Q: The target is a universal stress protein, with this sequence: MRILVAVDDSKFSEAAVQAAVSQYRPAEADVRVVHVLQPIAVSAPPQMSPGYAPELAAQAKDAEKLVERIVQRLRDAGFRVEGQVARGEIREAIVDMAKEWRADLIVLGSHGRTGVSRLLLGSVAEFVARHAPCSVEIVRVAASR

The starting minibinder is: EIKYKKMTMKEVFKLFDELGLNSNLPLKVTKKDGKKKDHAELHARDKDGKETLYLIKLIEEEQ

Predicted structure:
């Protein structure tokens, strides 16, 4: 079966990876780990801030490191895994990638953002659960015990 | 224990949020092509490890 795991730089993404590992044997699944970067507004003049270009490069590098870390974790567990960084509208990109790859399952976290949102369930997760062409599994981080 | 419910997707997500006890168990939304309406499975586990499974038939939201 094909499992699409949508990740960001939150611990909810790490929880989604753990859920995928814990429920399936490596022989049962092919995994694709995806991170979607939002489109970048280009309205600012280039010479106004030298920091704009470094921040964009850092964002892309951080996304690649995140995906690679998760891919390696799943490979260490024995899964057949690919990683992908894409750019676009997050909600639609996840649904479209599931259609194109013919995913059997999408796994994603319930909050989707690091440290800023008070949403208990991210709008990404609800949109994907509503519109996906396949089953969706939504994982949250439980309080420590 | 198993509980059977009929709920909208919005209500399912609210229930998932309200069951934010000491549980890492997932919300699963199952889709069936050409056969049956969508359904959700919601697992709750209390601090003693006792599980409740909600089997939910998804219904349309009202406007």
């Amino acid at each position: 079966m094909r499992i699409l795991v949508a990740v960001d730089d939150s611990k909810f993404s790490e929880a989604a990876v753990q859920a995928a590992v814990s429920q399936y044997r490596p022989a049962e699944a092919d995994v694709r780990v995806v991170h979607v970067l939002q489109p970048i507004a280009v309205s600012a003049p280039p010479q106004m801030s030298p920091g704009y270009a470094p921040e964009l490069a850092a964002q892309a590098k951080d996304a690649e490191k995140l995906v690679e870390r998760i891919v390696q974790r799943l490979r260490d567990a024995g899964f057949r895994v690919e990683g992908q960084v894409a750019r676009g509208e997050i909600r639609e990109a996840i649904v479209d990638m599931a259609k194109e790859w013919r995913a059997d399952l999408i796994v994603l976290g319930s909050h989707g953002r690091t440290g800023v949102s008070r949403l208990l369930l991210g709008s990404v997760a609800e949109f994907v659960a509503r519109h996906a062409p396949c089953s969706v599994e939504i994982v949250r981080v439980a309080a420590s015990r | 224990e198993i509980k059977y419910k009929k709920m909208t997707m919005k209500e399912v997500f609210k229930l998932f949020d309200e069951l934010g006890l000491n549980s890492n168990l997932p919300l699963k939304v199952t889709k069936k092509d050409g056969k049956k309406k969508d359904h959700a499975e919601l697992h709750a586990r209390d601090k003693d490890g006792k599980e409740t499974l909600y089997l939910i038939k998804l219904i349309e939201e009202e406007q």

A: All structures and binding outcomes here are computed predictions, not assay measurements.

Q: Is the binder mutant with F13R, K28R and E61L something I'd regret ordering?

A: Probably; predicted binding gets far worse. In the starting binder, F13 rests against the target's L121, A125, E126, A129 and I138, E61 forms a salt bridge with target R130, and K28 makes little contact. The mutant cannot be placed reliably. A charge in that largely nonpolar patch could be responsible, as could losing the bridge.

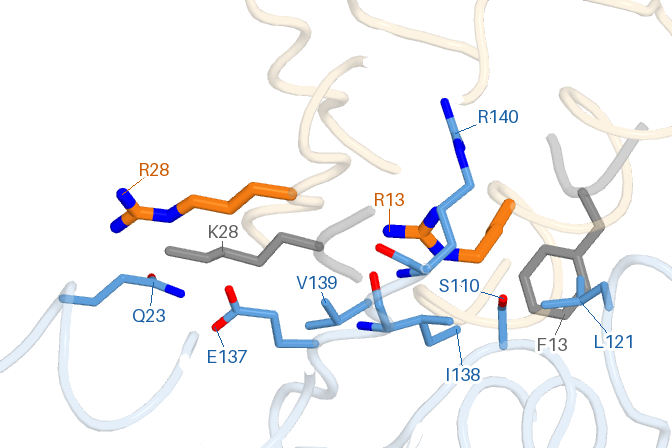
F13R and K28R are overlaid on the earlier pose, with old side chains gray, new ones orange and target residues, including L121, E137 and I138, blue. The close-ups each come from a single predicted structure, whose polar contacts are dashed; the description keeps to bonds found in a majority of the models.

Q: How does F13R with N24Y alter recognition of the target?

A: Predicted recognition worsens sharply. The binder's N24 originally hydrogen-bonds to the backbone of target A142, and the mutant has no dependable binding position. F13R is the shared suspect in both mutants, though neither isolates it.

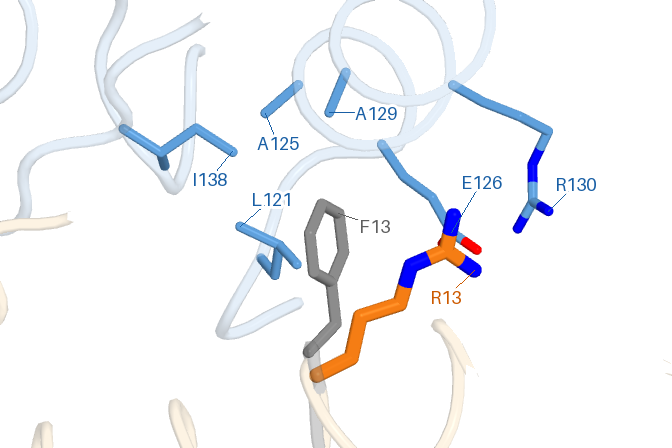
F13R is overlaid on the earlier pose beside target L121, E126, A129 and I138.

Q: Do F16Q and V29I weaken binding?

A: Yes, they are predicted to. The binder's F16 lies against target L121 and R140, while V29 pairs backbones with target V136. The mutant's contacts are uncertain. Isoleucine can make the same backbone bond, so losing the aromatic ring seems the likelier cause.

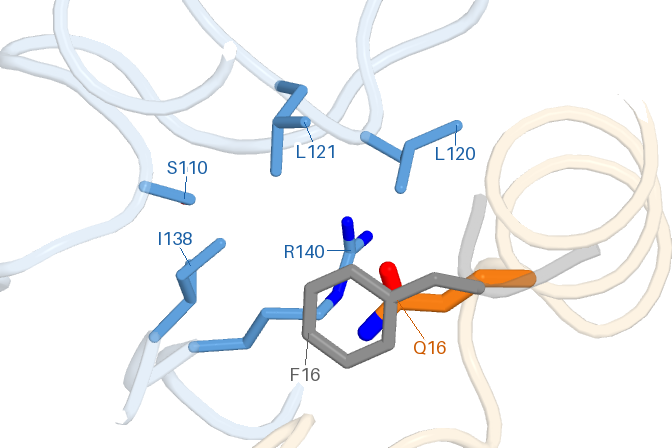
F16Q is shown with target L121, I138 and R140.

Q: Would K10E with L27Y make the binder better?

A: Probably not; it looks far worse in the prediction. The binder's K10 only grazes target E126 and R130, whereas L27 both packs and pairs backbones with target I138. No trustworthy arrangement emerges for the mutant. Tyrosine may crowd the paired strands, or glutamate may repel target E126.

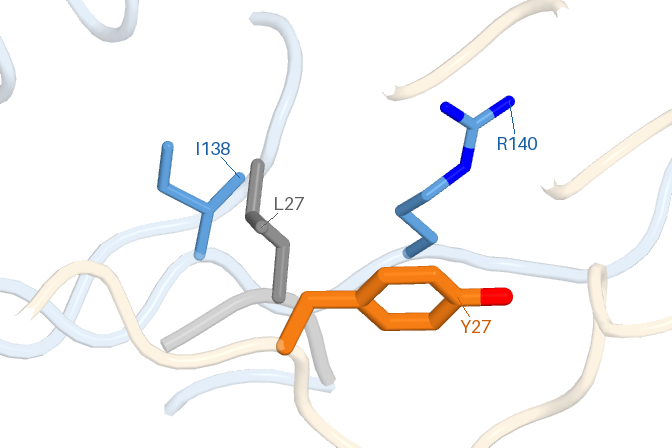
L27Y is shown with target I138 and R140.

Q: Which way does binding move with D17M and V29F?

A: Upward: predicted binding improves, making this the best design so far. On the binder's helix, D17 hardly reaches target L120, but M17 nestles against L119, L120 and L121 and bonds through its backbone to target R140. F29 keeps the strand bond and adds contact with target A129. Both plausibly help by covering nonpolar surface.

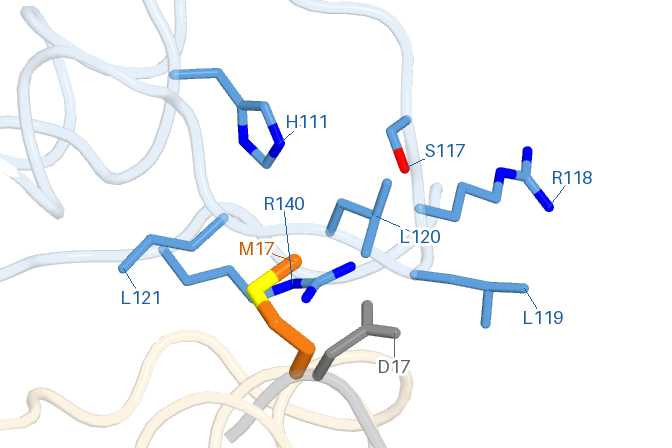
D17M is shown with target L119, L120, L121 and R140.

Q: Do L21D, S23A and N24I, added to that design, improve complementarity?

A: Yes, modelled binding improves, and all three carry forward. Binder position 21 gives up target R118 and A143, position 24 gives up V141 and A142, and position 23 loses its faint contact. Elsewhere, binder P26 gains target V139, and K28 forms a salt bridge with target E137. The substituted residues make no lasting contacts that explain the gain.

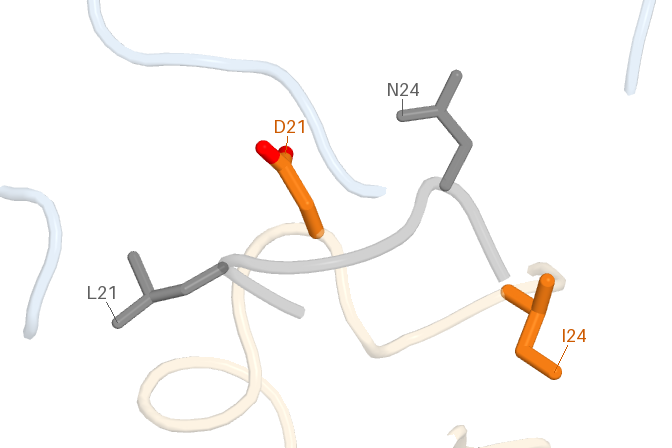
L21D and N24I are shown with the old binder overlaid on the new pose.

Q: Would I regret ordering K28G with E61D?

A: Probably; predicted binding gets worse. The binder's D61 keeps the salt bridge to target R130, but G28 loses both packing and charge pairing with target E137. That loss, or glycine loosening the strand, may account for the decline.

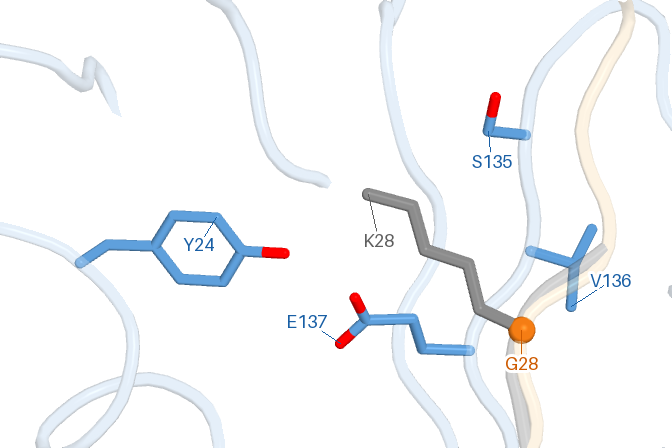
K28G is shown with target Y24, S135, V136 and E137.

Q: How do P26I and F29P change recognition?

A: Predicted recognition improves, and this becomes the best design so far. The binder's I26 keeps target E137 but loses V139, and P29 trades target A129 and the V136 backbone bond for C134 and S135. The binder shifts: its L27 now pairs with target V136 instead of I138, its K28 bridge disappears, and its F16 gains target L121 and R140. Proline lacks a backbone NH, so moving it may favor a different strand alignment.

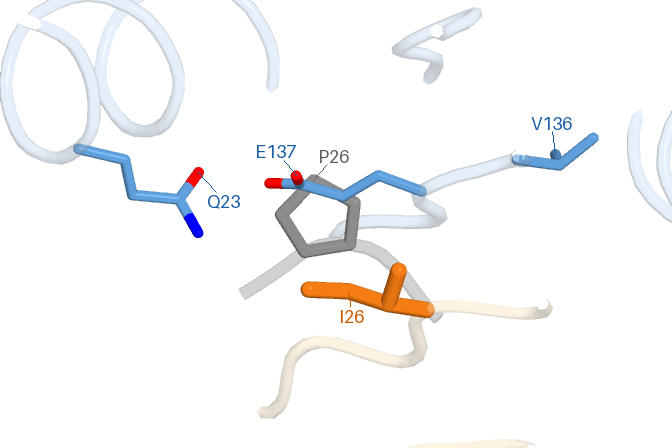
P26I is shown near target V136 and E137, with the old binder overlaid on the new pose.

Q: Does F16R with K37E weaken binding?

A: Yes, predicted binding falls steeply. The binder's F16 sits against target L121, I138 and R140, and its loop residue K37 hydrogen-bonds to the backbone of target A129 and A132. The mutant finds no convincing fit. Arginine may repel target R140, and glutamate cannot donate lysine's hydrogen bonds, so either could be responsible.

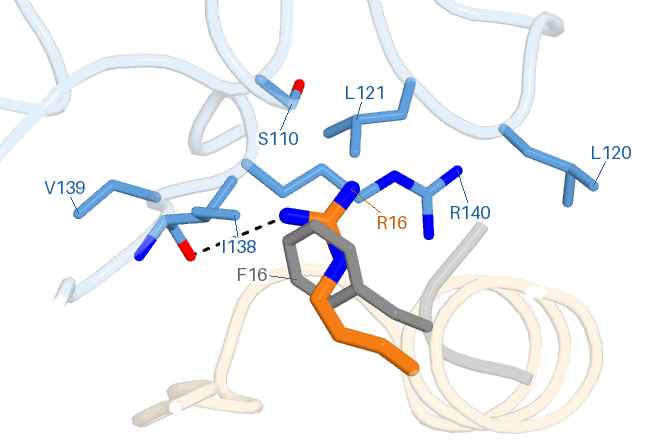
F16R is shown with target L121, I138 and R140.

Q: Would Y4H make the binder better?

A: Probably not; predicted binding looks about the same, so Y4 stays. Neither side chain at this position in the binder's first strand holds a contact with the target. Elsewhere, a backbone bond to target R140 passes from binder F16 to G20.

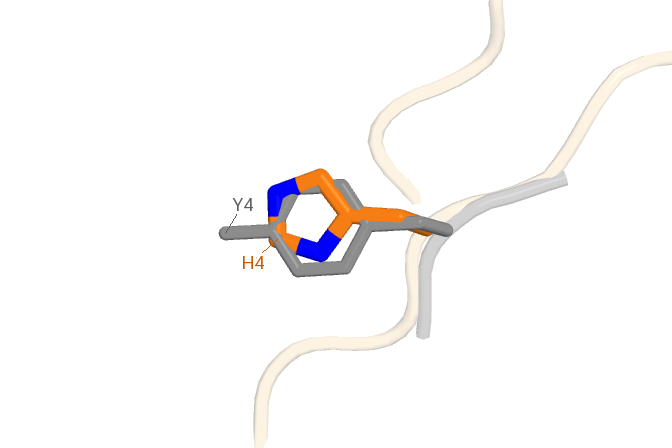
Y4H is shown with no target residue close enough to draw.

Q: In which direction do F13D, G20N and D21N take binding?

A: Downward: computed binding deteriorates. The binder's F13 covers target L121, E126 and A129, while D13 merely brushes L121. N20, like the glycine before it, makes little contact, and N21 loses the packing against target A142. Aspartate probably suits a greasy patch beside a glutamate poorly, although the other substitutions may contribute.

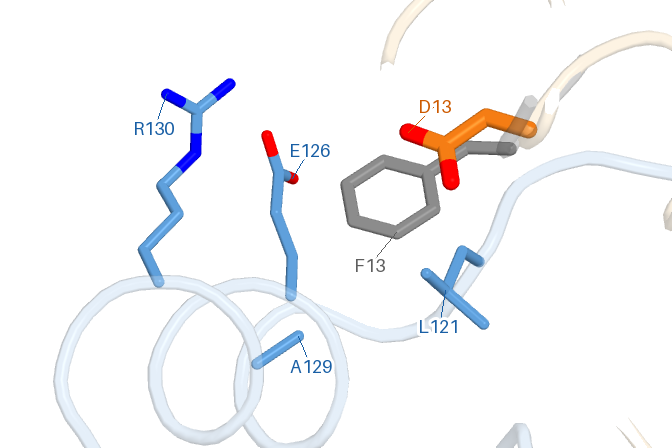
F13D is shown with target L121, E126, A129 and R130.

Q: Does M9D with F13W improve the fit at the interface?

A: No, predicted binding worsens. The binder's M9 leans on target R130, and D9 loses that contact despite its opposite charge. W13 keeps target L121 and A129 and swaps E126 for I138, but binder F16 and L27 lose contacts. Methionine's reach may matter, or the larger ring may displace its neighbors.

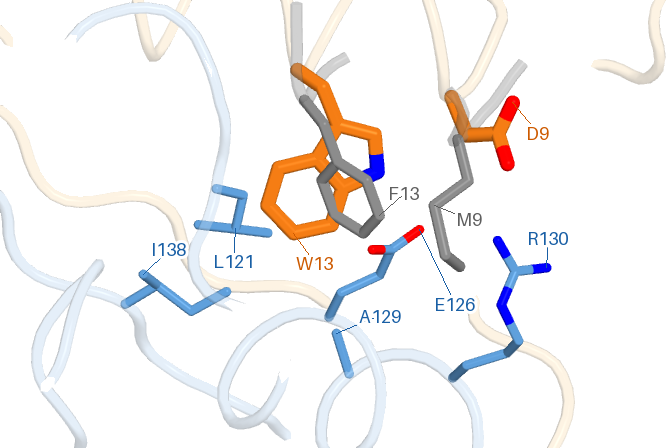
F13W and M9D are shown with target L121, A129, R130 and I138.

Q: Do M17D and L27I weaken binding?

A: Yes, according to the prediction. The binder's I27 preserves leucine's contacts with target A129 and V136. D17, however, loses methionine's hold on target L119, L120 and L121, only skimming R113 and R140. The lost hydrophobic packing is the likelier cause.

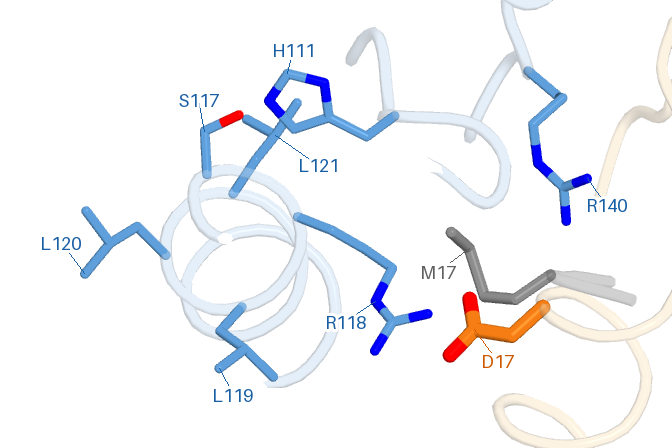
M17D is shown with target L119, L120, L121 and R140.

Q: Would N22S make for a better binder?

A: Probably, yes; predicted binding improves, and S22 joins the best design so far. The binder's N22 only grazes target R140, V141 and A142, whereas serine settles against V141. The backbones of binder L19 and G20 gain bonds to target R140 as M17's is lost, and F16 reaches target S110. The smaller side chain may let this stretch sit closer.

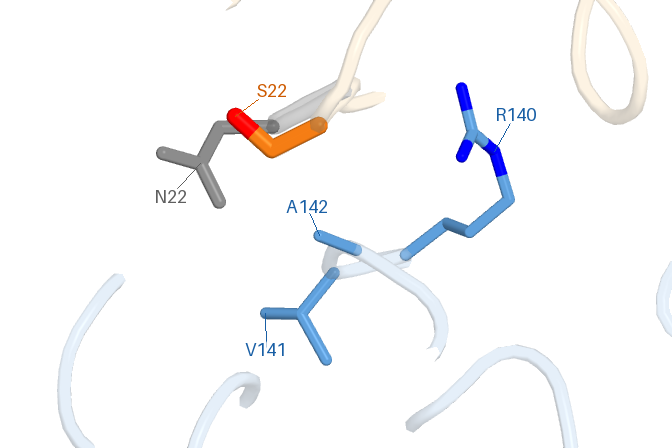
N22S is shown with target R140, V141 and A142.

Q: Which way does binding go with M17D, A23S and K28F?

A: Downward: it is expected to deteriorate. The binder's M17 touches target H111, L119, L120, L121 and R140. D17 keeps L120, hydrogen-bonds to the L121 backbone and forms a salt bridge with R140, but binder L19, G20 and D21 lose their backbone bonds to that arginine. S23 keeps its strand pairing, and position 28 remains marginal. The new bridge seemingly cannot repay the lost packing and bonds.

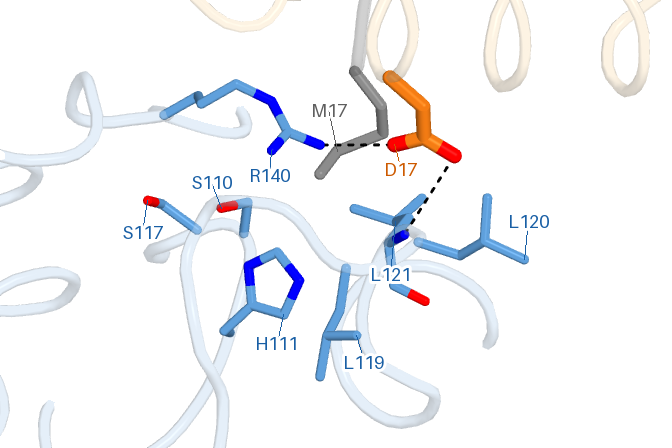
M17D is shown with target H111, L120, L121 and R140.

Q: Does G34P improve complementarity?

A: No, modelled binding is essentially unchanged, so G34 stays. This binder loop glycine scarcely meets the target. Proline rests against target P133 and pairs backbones with C134, yet these added contacts bring no clear benefit.

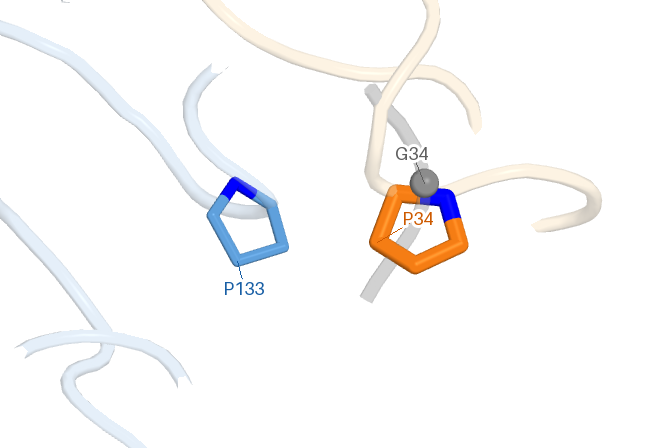
G34P is shown with target P133.

Q: Which design comes out best overall?

A: The one carrying D17M, L21D, N22S, S23A, N24I, P26I and V29P. It is predicted to bind far better than the start, with a confidently modelled interface.

Its sequence is: EIKYKKMTMKEVFKLFMELGDSAILILKPTKKDGKKKDHAELHARDKDGKETLYLIKLIEEEQ

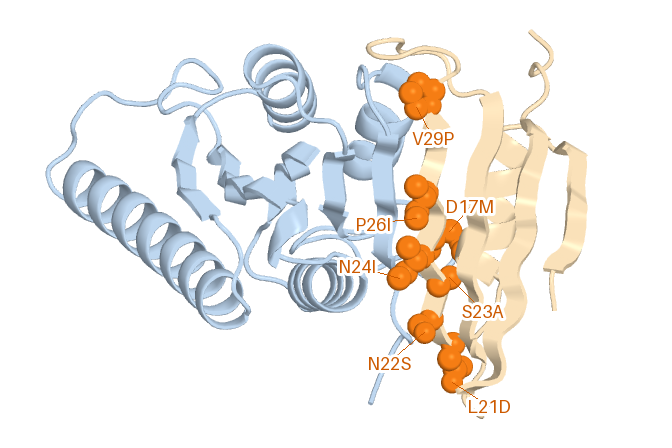
The final complex is shown with the target pale blue, the binder pale orange and side chains that differ from the start as orange spheres.

Q: What does this target want from a binder?

A: The predictions favor a nonpolar helix face: binder M9 against target R130, F13 over target L121 and A129, F16 against target L121, I138 and R140, and M17 reaching the target's leucines at 119 to 121.

They also favor a strand running along the target's edge, with binder D21, A23, L25 and L27 pairing backbones with target A142, R140, I138 and V136, respectively. Small serine suits binder position 22, and I26 with P29 is favored as a pair. From the binder's loops, K37 donates hydrogen bonds to the target backbone, and acidic E61 meets target R130.

The predictions argue against charged or polar replacements on that helix face, even where a salt bridge forms. Bulkier rings at binder positions 13 and 27 and a charge reversal at 37 also look risky. These warnings all come from mutants with several substitutions, so the blame on any single one is an inference.